# Reshaping a minibinder against ribonuclease VapC

The target is ribonuclease VapC from Planctomycetota.

Target sequence: MLRRTSAPTRSIWRVSVSMISEPVLIDTGAFAAMFDPRDRYHAVCARQFSELPYGKAYACWPVITEAMYLIRRYPQQQLKLLEGLAAGDFPLLELAESDAIGISDVIAKYHDQEVDLADAALVHLANREGIRNVFTFDRRHFAVYRRHDGQPLRLLPDAI

Starting binder sequence: MLRRRTDAEVEALTADELSAEIRELADAGELDDAVAEAFLDALRRSGSPATVRNSYRYGDLFLI

Folding the sequences together gives this model.
Amino acid sequence: MLRRTSAPTRSIWRVSVSMISEPVLIDTGAFAAMFDPRDRYHAVCARQFSELPYGKAYACWPVITEAMYLIRRYPQQQLKLLEGLAAGDFPLLELAESDAIGISDVIAKYHDQEVDLADAALVHLANREGIRNVFTFDRRHFAVYRRHDGQPLRLLPDAI
Amino acid sequence: MLRRRTDAEVEALTADELSAEIRELADAGELDDAVAEAFLDALRRSGSPATVRNSYRYGDLFLI
Repeated sequence: MLRRTSAPTRSIWRVSVSMISEPVLIDTGAFAAMFDPRDRYHAVCARQFSELPYGKAYACWPVITEAMYLIRRYPQQQLKLLEGLAAGDFPLLELAESDAIGISDVIAKYHDQEVDLADAALVHLANREGIRNVFTFDRRHFAVYRRHDGQPLRLLPDAI
Repeated sequence: MLRRRTDAEVEALTADELSAEIRELADAGELDDAVAEAFLDALRRSGSPATVRNSYRYGDLFLI
């Protein structure tokens, strides 16, 4: 609950629901949590989405393909994910043949973690687009990744 | 199902209007109570157009 005084003073009693203005990359686990009401992160996922920059919360096909697989037992949820894509709720960043080198560089750099294609694509896209924010519940893996300038990604939600 | 709206209608949508609809959907079992609370809490803390748009657009995808 917001710890606000009854008066709308210039109060410091702000419970943060802070709108994120910078672009965000959405990880597979966020989609899986969104479309599975039994996922332990389902409600946390909803809260994070309320803060995302609509129109700048991006996905990519490797992530979508993996999410579709993870929710394959729920065909109606698969349809909802695709309807969200078609509506522009998750604009896609495209990958072409020229991106294969950047993706392979990520896989090679993190070979000891057995980075999958979806994670590698996201790290590559973060570098290509200059995007710092990733929406993920896989903090252990994503905390290790670095952008090409050596800086870590900002993991959303900020705390689990 | 959240009531369908054009982009212009979403821009005019208020936090109070959307909150009432979300409560109705949760009461009807069409939205998980914890999810409804997440969006309602966001709307209570910020009635900004951006928060309303997020809750409307993404909230529909959380419907059971």

All structures and changes in binding described here are computational predictions, with no laboratory measurement behind them.

## Helix 4 and the target's loops

The first mutant changes the binder's A to V at position 50, and predicted affinity is lower. Both side chains rest against target M19 from helix 4. The branched valine adds bulk without finding a new partner, so space may be tight here. The starting design remains the template, the sequence on which the next mutant is built.

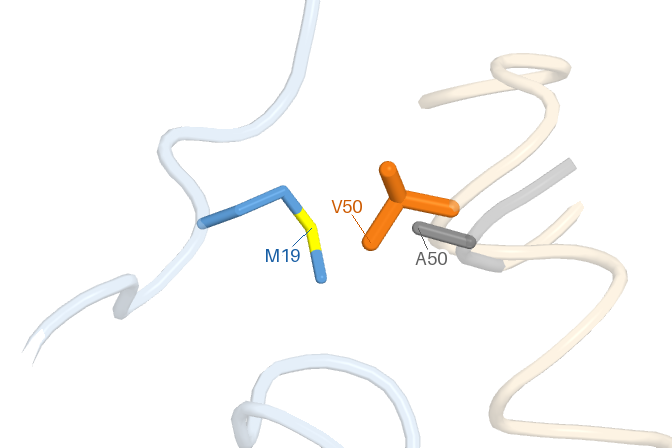
A to V at position 50 beside target M19, with the old side chain in gray, the new one in orange and target residues in blue. Throughout, dashed lines are the polar contacts of just the one model drawn; the description keeps to bonds found in a majority of the models.

With R to H at position 57, the modelled interface improves. Histidine lies against target Y54, as arginine did, and binder N54 gains a hydrogen bond to that tyrosine's backbone. A compact ring may sit better on the tyrosine than a long, flexible side chain, letting the helix settle. This mutant becomes the template.

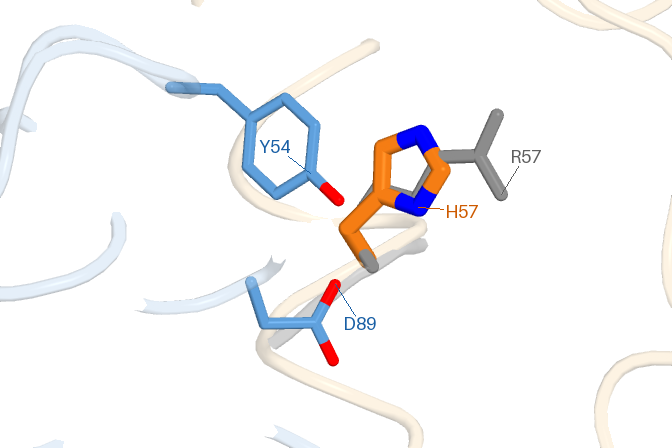
R to H at position 57, with target Y54 and D89.

Next come D to K at position 60 and L to F at position 61, and predicted affinity is higher. The aspartate only grazed target K80, whereas the lysine forms a salt bridge with target D89. Phenylalanine keeps the leucine's packing against target M34, F35, D89 and F90 and also reaches G84. Complementary charge and fuller coverage of a hydrophobic patch could each contribute, and both changes enter the template.

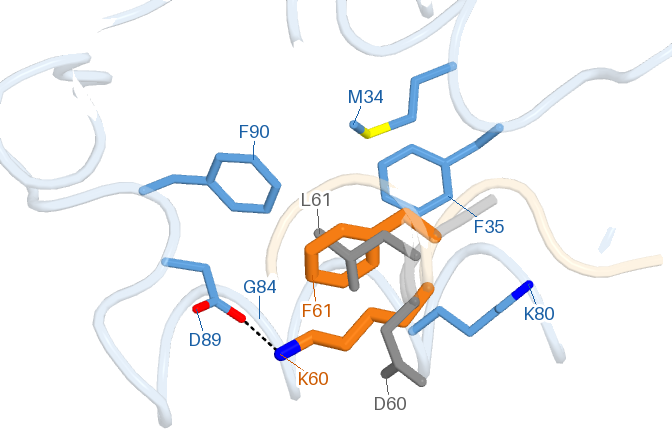
L to F at position 61 and D to K at position 60, with target M34, F35, K80, G84, D89 and F90.

## Helices 3 and 4 along the target helix

Combining A to Q at position 38, D to N at 41, R to L at 45 and S to K at 48 makes the modelled interface deteriorate sharply. In the template, binder A38 sits against target A46 and R47, while binder D41 and R45 form salt bridges with target R47 and E51, respectively. Binder S48 has no consistent partner. Removing those charges while enlarging a buried-looking alanine could be costly, but the mutant cannot be placed reliably enough to tell. It is dropped.

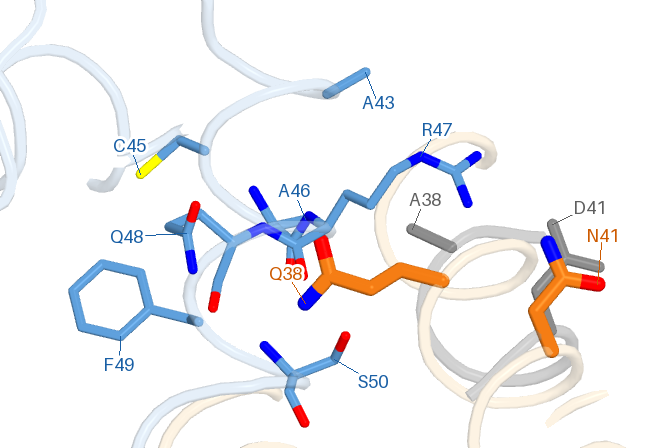
A to Q at position 38 and D to N at position 41, overlaid on the template's pose near target A46 and R47.

The following mutant carries S to Y at position 46, R to V at 53, H to R at 57 and F to N at 62. Predicted affinity is far lower, and again no dependable binding mode emerges. In the template, binder S46 makes no lasting contact, R53 and H57 lean on target Y54, and F62 nestles among target M34, H42, C45, A46 and F49. A small polar asparagine seems ill suited to that pocket, though any of the changes may share the blame. The template stays.

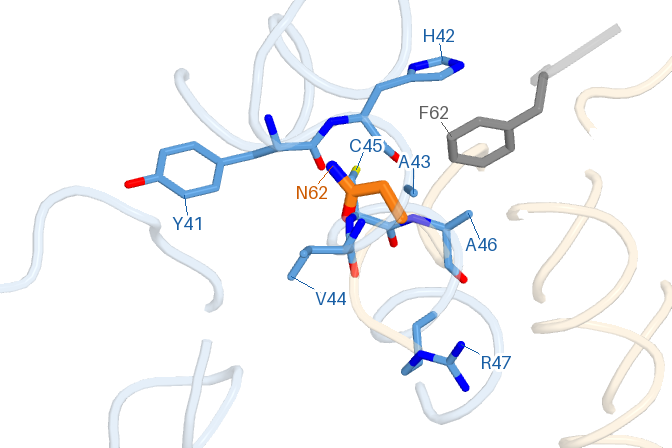
F to N at position 62, overlaid on the template's pose near target H42, C45 and A46.

S to T at position 55 leaves the modelled interface about as good as before. Serine had no regular partner, and threonine just brushes target S50. Binder N54 picks up packing on S50, while helix 3 gives up some contact with target A46 and S50. These shifts appear to balance, and the change is not kept.

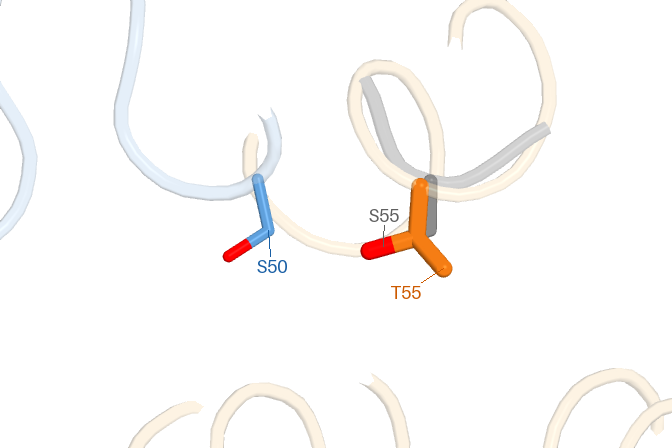
S to T at position 55, with target S50.

When A to I at position 42, H to N at 57, F to L at 61 and F to Q at 62 are made together, predicted affinity falls steeply. Isoleucine gains packing on target S50 and E51, asparagine stays on target Y54, and leucine keeps most of the phenylalanine's partners. Glutamine, however, exchanges the packing of binder F62 for hydrogen bonds to target H42 and the M34 backbone. Polar bonds probably cannot replace a buried ring, but helix 3 also loses contacts, so the cause is not isolated. The mutant is set aside.

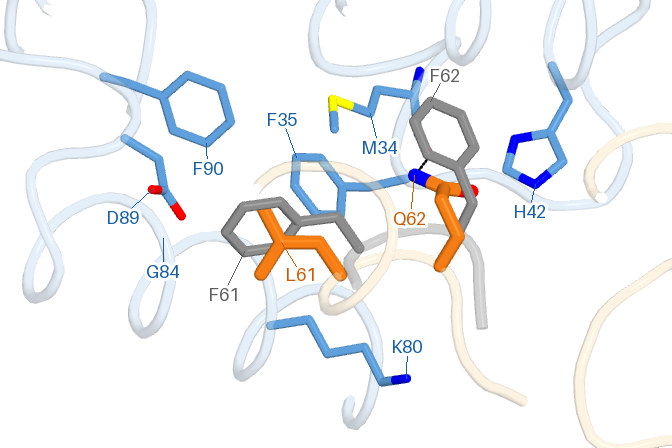
F to L at position 61 and F to Q at position 62, with target M34, F35, H42 and F90.

On its own, F to L at position 62 makes the modelled interface deteriorate severely. Leucine still touches target M34, H42 and A46 but no longer reaches C45 or F49. Hydrophobicity alone is evidently insufficient: the pocket seems to need the length and flat face of the ring. That would also fit the mutants with asparagine and glutamine here. The template keeps F62.

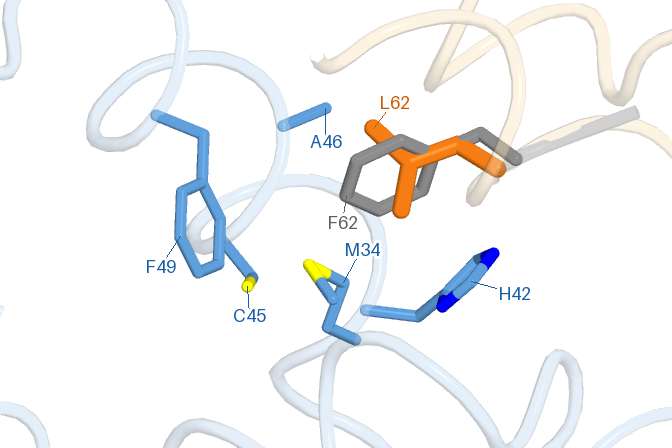
F to L at position 62, with target M34, H42, C45, A46 and F49.

## The binder's N-terminus, the hydrophobic patch and its edges

Predicted affinity is essentially unchanged by R to E at position 4. Neither residue holds a contact with the target from this loop, which probably explains why reversing the charge matters so little. The template is unaltered.

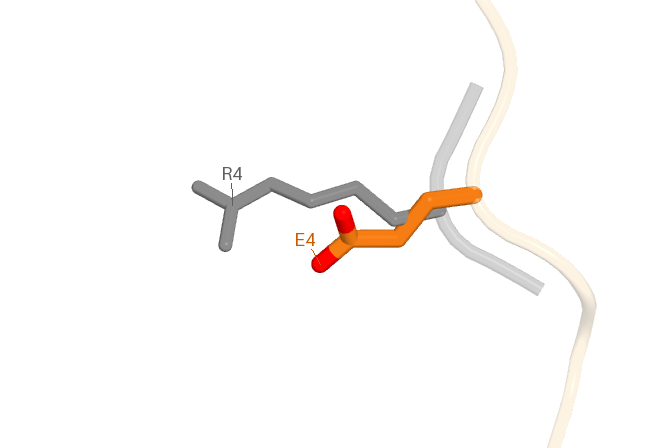
R to E at position 4, with no target residue near enough to be drawn.

Pairing Y to I at position 58 with F to Q at 61 also gives about the same predicted affinity. Isoleucine preserves the tyrosine's packing on target F49, Y54 and F90. Glutamine still lies along target M34, F35 and F90, and hydrogen-bonds to target D89 and, through its own backbone, to K80. Binder K60 loses its salt bridge. The new polar bonds may offset the losses, and in this combination neither ring is indispensable. The pair is not adopted.

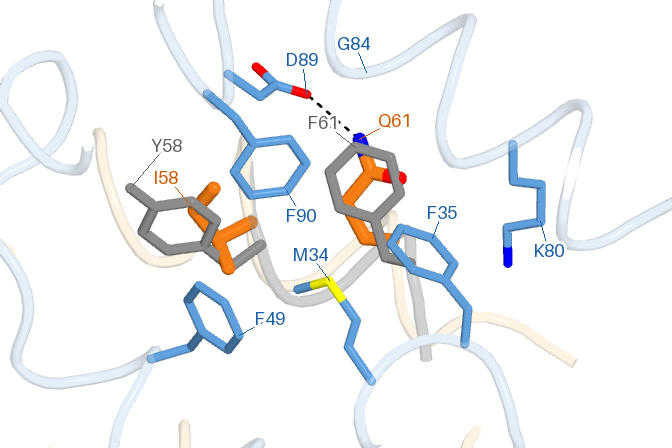
F to Q at position 61 and Y to I at position 58, with target M34, F35, F49, D89 and F90.

The modelled interface deteriorates greatly with F to D at position 39 and A to L at 42. Binder F39 covered target A46 and S50, and binder A42 skimmed S50, but neither replacement keeps a stable contact. The whole binder shifts, and its R45 loses the salt bridge to target E51. A charge in place of a packed ring, a bulkier neighbor, or both may unseat helix 3. Neither is retained.

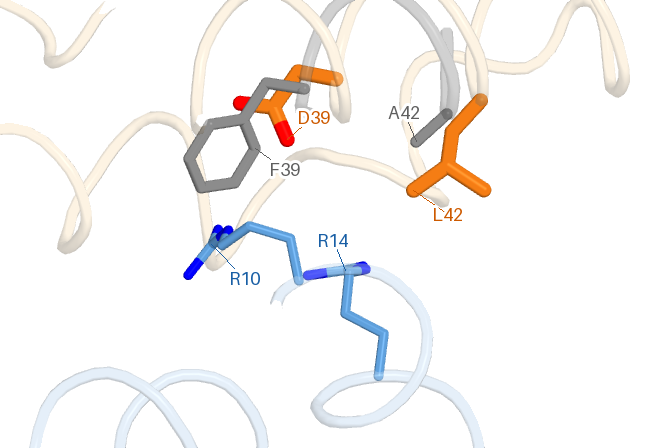
F to D at position 39 and A to L at position 42, with the old binder overlaid on the new pose near target R10 and R14.

A to R at position 12 together with T to V at 51 makes no real difference to the modelled interface. Position 12, in helix 1, stays clear of the target. Threonine packed on target M19, whereas the similarly sized valine only skims M19 and S50. Binder A50 takes up contact with M19, perhaps compensating. The template carries on without either change.

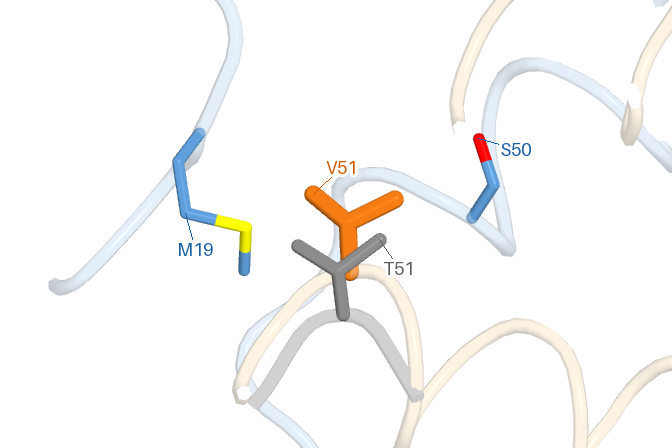
T to V at position 51, with target M19 and S50.

After Y to D at position 58, predicted affinity is far lower, with no trustworthy placement of the binder. The tyrosine lay among target F49, Y54 and F90. Aspartate would bring a short, charged side chain into this aromatic cluster, near the target's acidic D89. Since isoleucine was tolerated in an earlier pair, nonpolar bulk probably matters more here than the ring itself. Y58 stays.

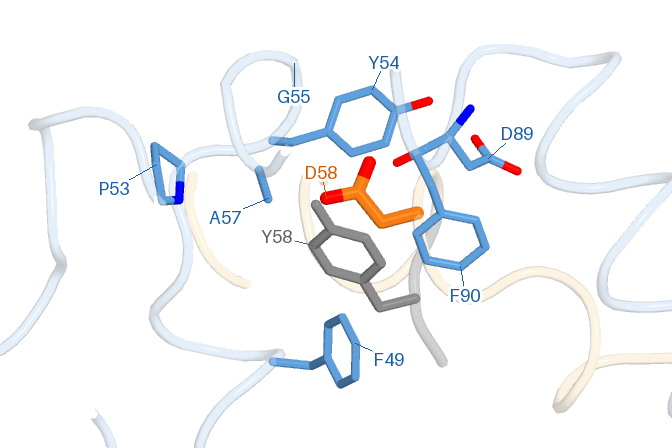
Y to D at position 58, overlaid on the template's pose near target F49, Y54, D89 and F90.

## The charged rim and the end of helix 4

Another mutant brings together R to E at position 45, T to V at 51, S to T at 55 and I to N at 64, and the modelled interface improves. Arginine paired with target E51; glutamate bridges to target R47 instead, although the like charge of E51 remains close. Binder T55 now hydrogen-bonds to target S50, V51 lightly touches target M19 and S50, and position 64 remains free. Along helix 3, binder A42 gains target R47 as some packing on A46 and S50 is lost.

The changes at 51 and 55 made little difference in earlier mutants, so the new salt bridge is an attractive explanation, but it is not tested alone. All four changes pass into the template.

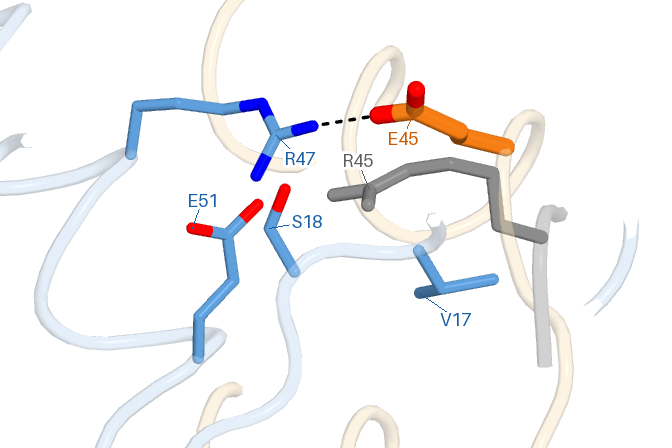
R to E at position 45, with target V17, S18, R47 and E51.

With E to D at position 45, R to L at 53, K to M at 60 and F to L at 62, predicted affinity drops a long way, and the binder's position becomes uncertain. Aspartate shortens the side chain that reached target R47, and methionine cannot form a salt bridge with target D89. Binder R53 only grazed target Y54. Leucine at 62 was already very damaging alone and may be explanation enough. The template is kept.

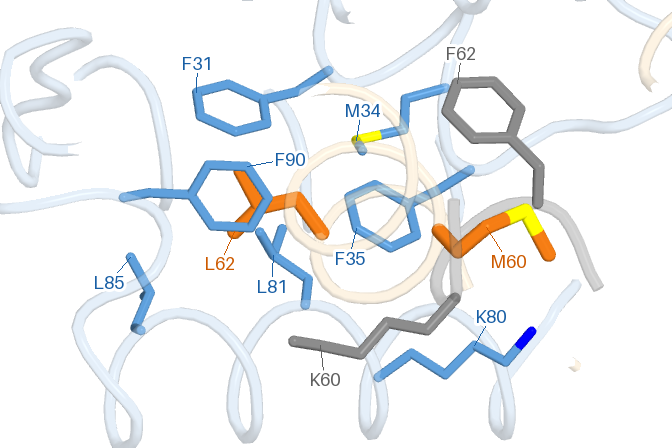
F to L at position 62 and K to M at position 60, overlaid on the template's pose near target M34, F35, K80 and F90.

A to K at position 42 plus F to Y at 61 causes the modelled interface to deteriorate heavily. Alanine sat against target R47; lysine gains a salt bridge to target E51 but puts a positive charge beside that arginine. Tyrosine hydrogen-bonds to target D89 and loses the packing on K80. Binder N54 and T55 also lose hydrogen bonds, to the target's Y54 backbone and S50. Repulsion or crowding may outweigh the new bonds, and the mutant is discarded.

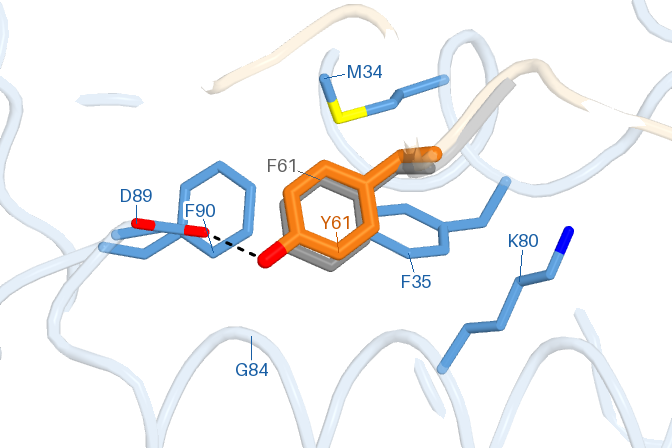
F to Y at position 61, with target M34, F35, K80, G84, D89 and F90.

Predicted affinity is much lower for E to R at position 45 with F to L at 61, both returns to the starting residues. Arginine replaces the bridge to target R47 with a like-charge encounter and does not recover its pairing with E51, although binder D41 now bridges to R47. Leucine keeps the hydrophobic patch but loses target K80, and binder T55 loses its hydrogen bond. Either reversion could be responsible, and the template takes neither.

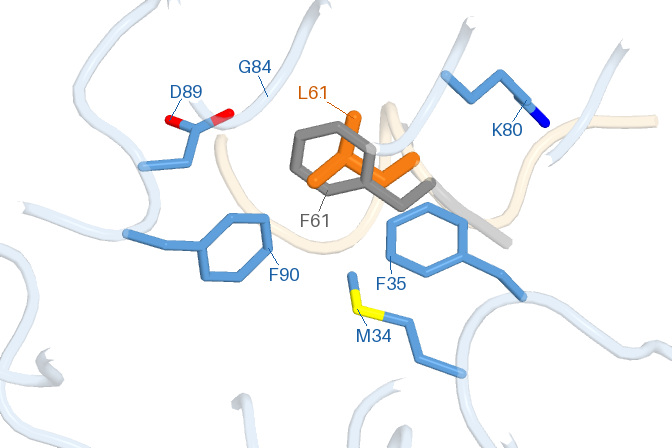
F to L at position 61, with target M34, F35, K80, G84, D89 and F90.

For A to N at position 50, Y to F at 58, F to I at 61 and L to E at 63, the modelled interface deteriorates markedly. Asparagine stays on target M19, and position 63 keeps its backbone hydrogen bond to target K80. Phenylalanine at 58 loses target M34, while isoleucine no longer packs on target K80, G84 or D89. The salt bridges from binder E45 and K60 vanish as well, and new contacts from helix 3 to target W13 and R47 apparently cannot compensate. The loss cannot be assigned to one change, and the template stands.

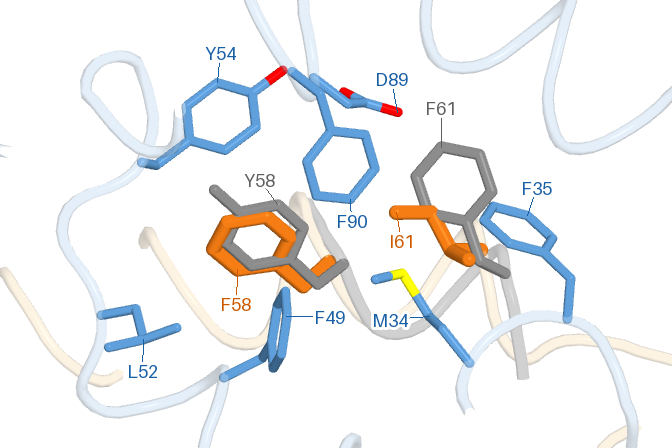
F to I at position 61 and Y to F at position 58, with target M34, F35, F49, Y54, D89 and F90.

## The complex as a whole

The best design is the template that adds E45, V51, T55 and N64 to the earlier H57, K60 and F61. Its predicted affinity is far higher than that of the starting binder, and its interface is modelled with confidence.

Final binder sequence: MLRRRTDAEVEALTADELSAEIRELADAGELDDAVAEAFLDALRESGSPAVVRNTYHYGKFFLN

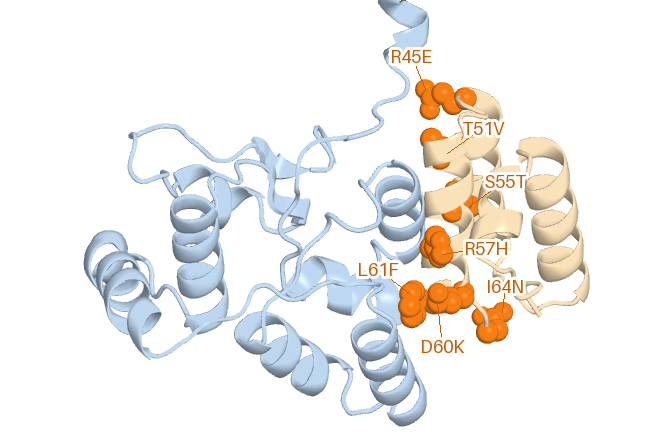
The final complex, with the target in pale blue, the binder in pale orange and side chains that differ from the start as orange spheres.

## What VapC wants from a binder

The predictions favor a hydrophobic face at the end of the binder's helix 4. Position 62 is best served by phenylalanine, filling the pocket lined by target M34, H42, C45, A46 and F49. Position 58 wants nonpolar bulk against target F49, Y54 and F90. At 61, phenylalanine is favored across target M34, F35 and F90, although glutamine is tolerated alongside isoleucine at 58.

Around this core, histidine is preferred to arginine at 57, against target Y54, and alanine to valine at 50, against target M19. Binder N54 and L63 hold the helix through hydrogen bonds involving backbone atoms, and T55 bonds to target S50. Helix 3 contributes F39 against target A46, with small alanines at 38 and 42 against R47. The best model also pairs binder K60 with target D89 and binder E45 with target R47, though neither change is assessed alone.

The clearest things to avoid are a smaller side chain at 62 and aspartate at 58. Combinations that enlarge 38 or 42, put aspartate at 39, or bring positive charge beside target R47 also fare poorly in the models. Added hydrogen bonds and salt bridges do not by themselves ensure higher predicted affinity, especially when they come at the cost of close packing.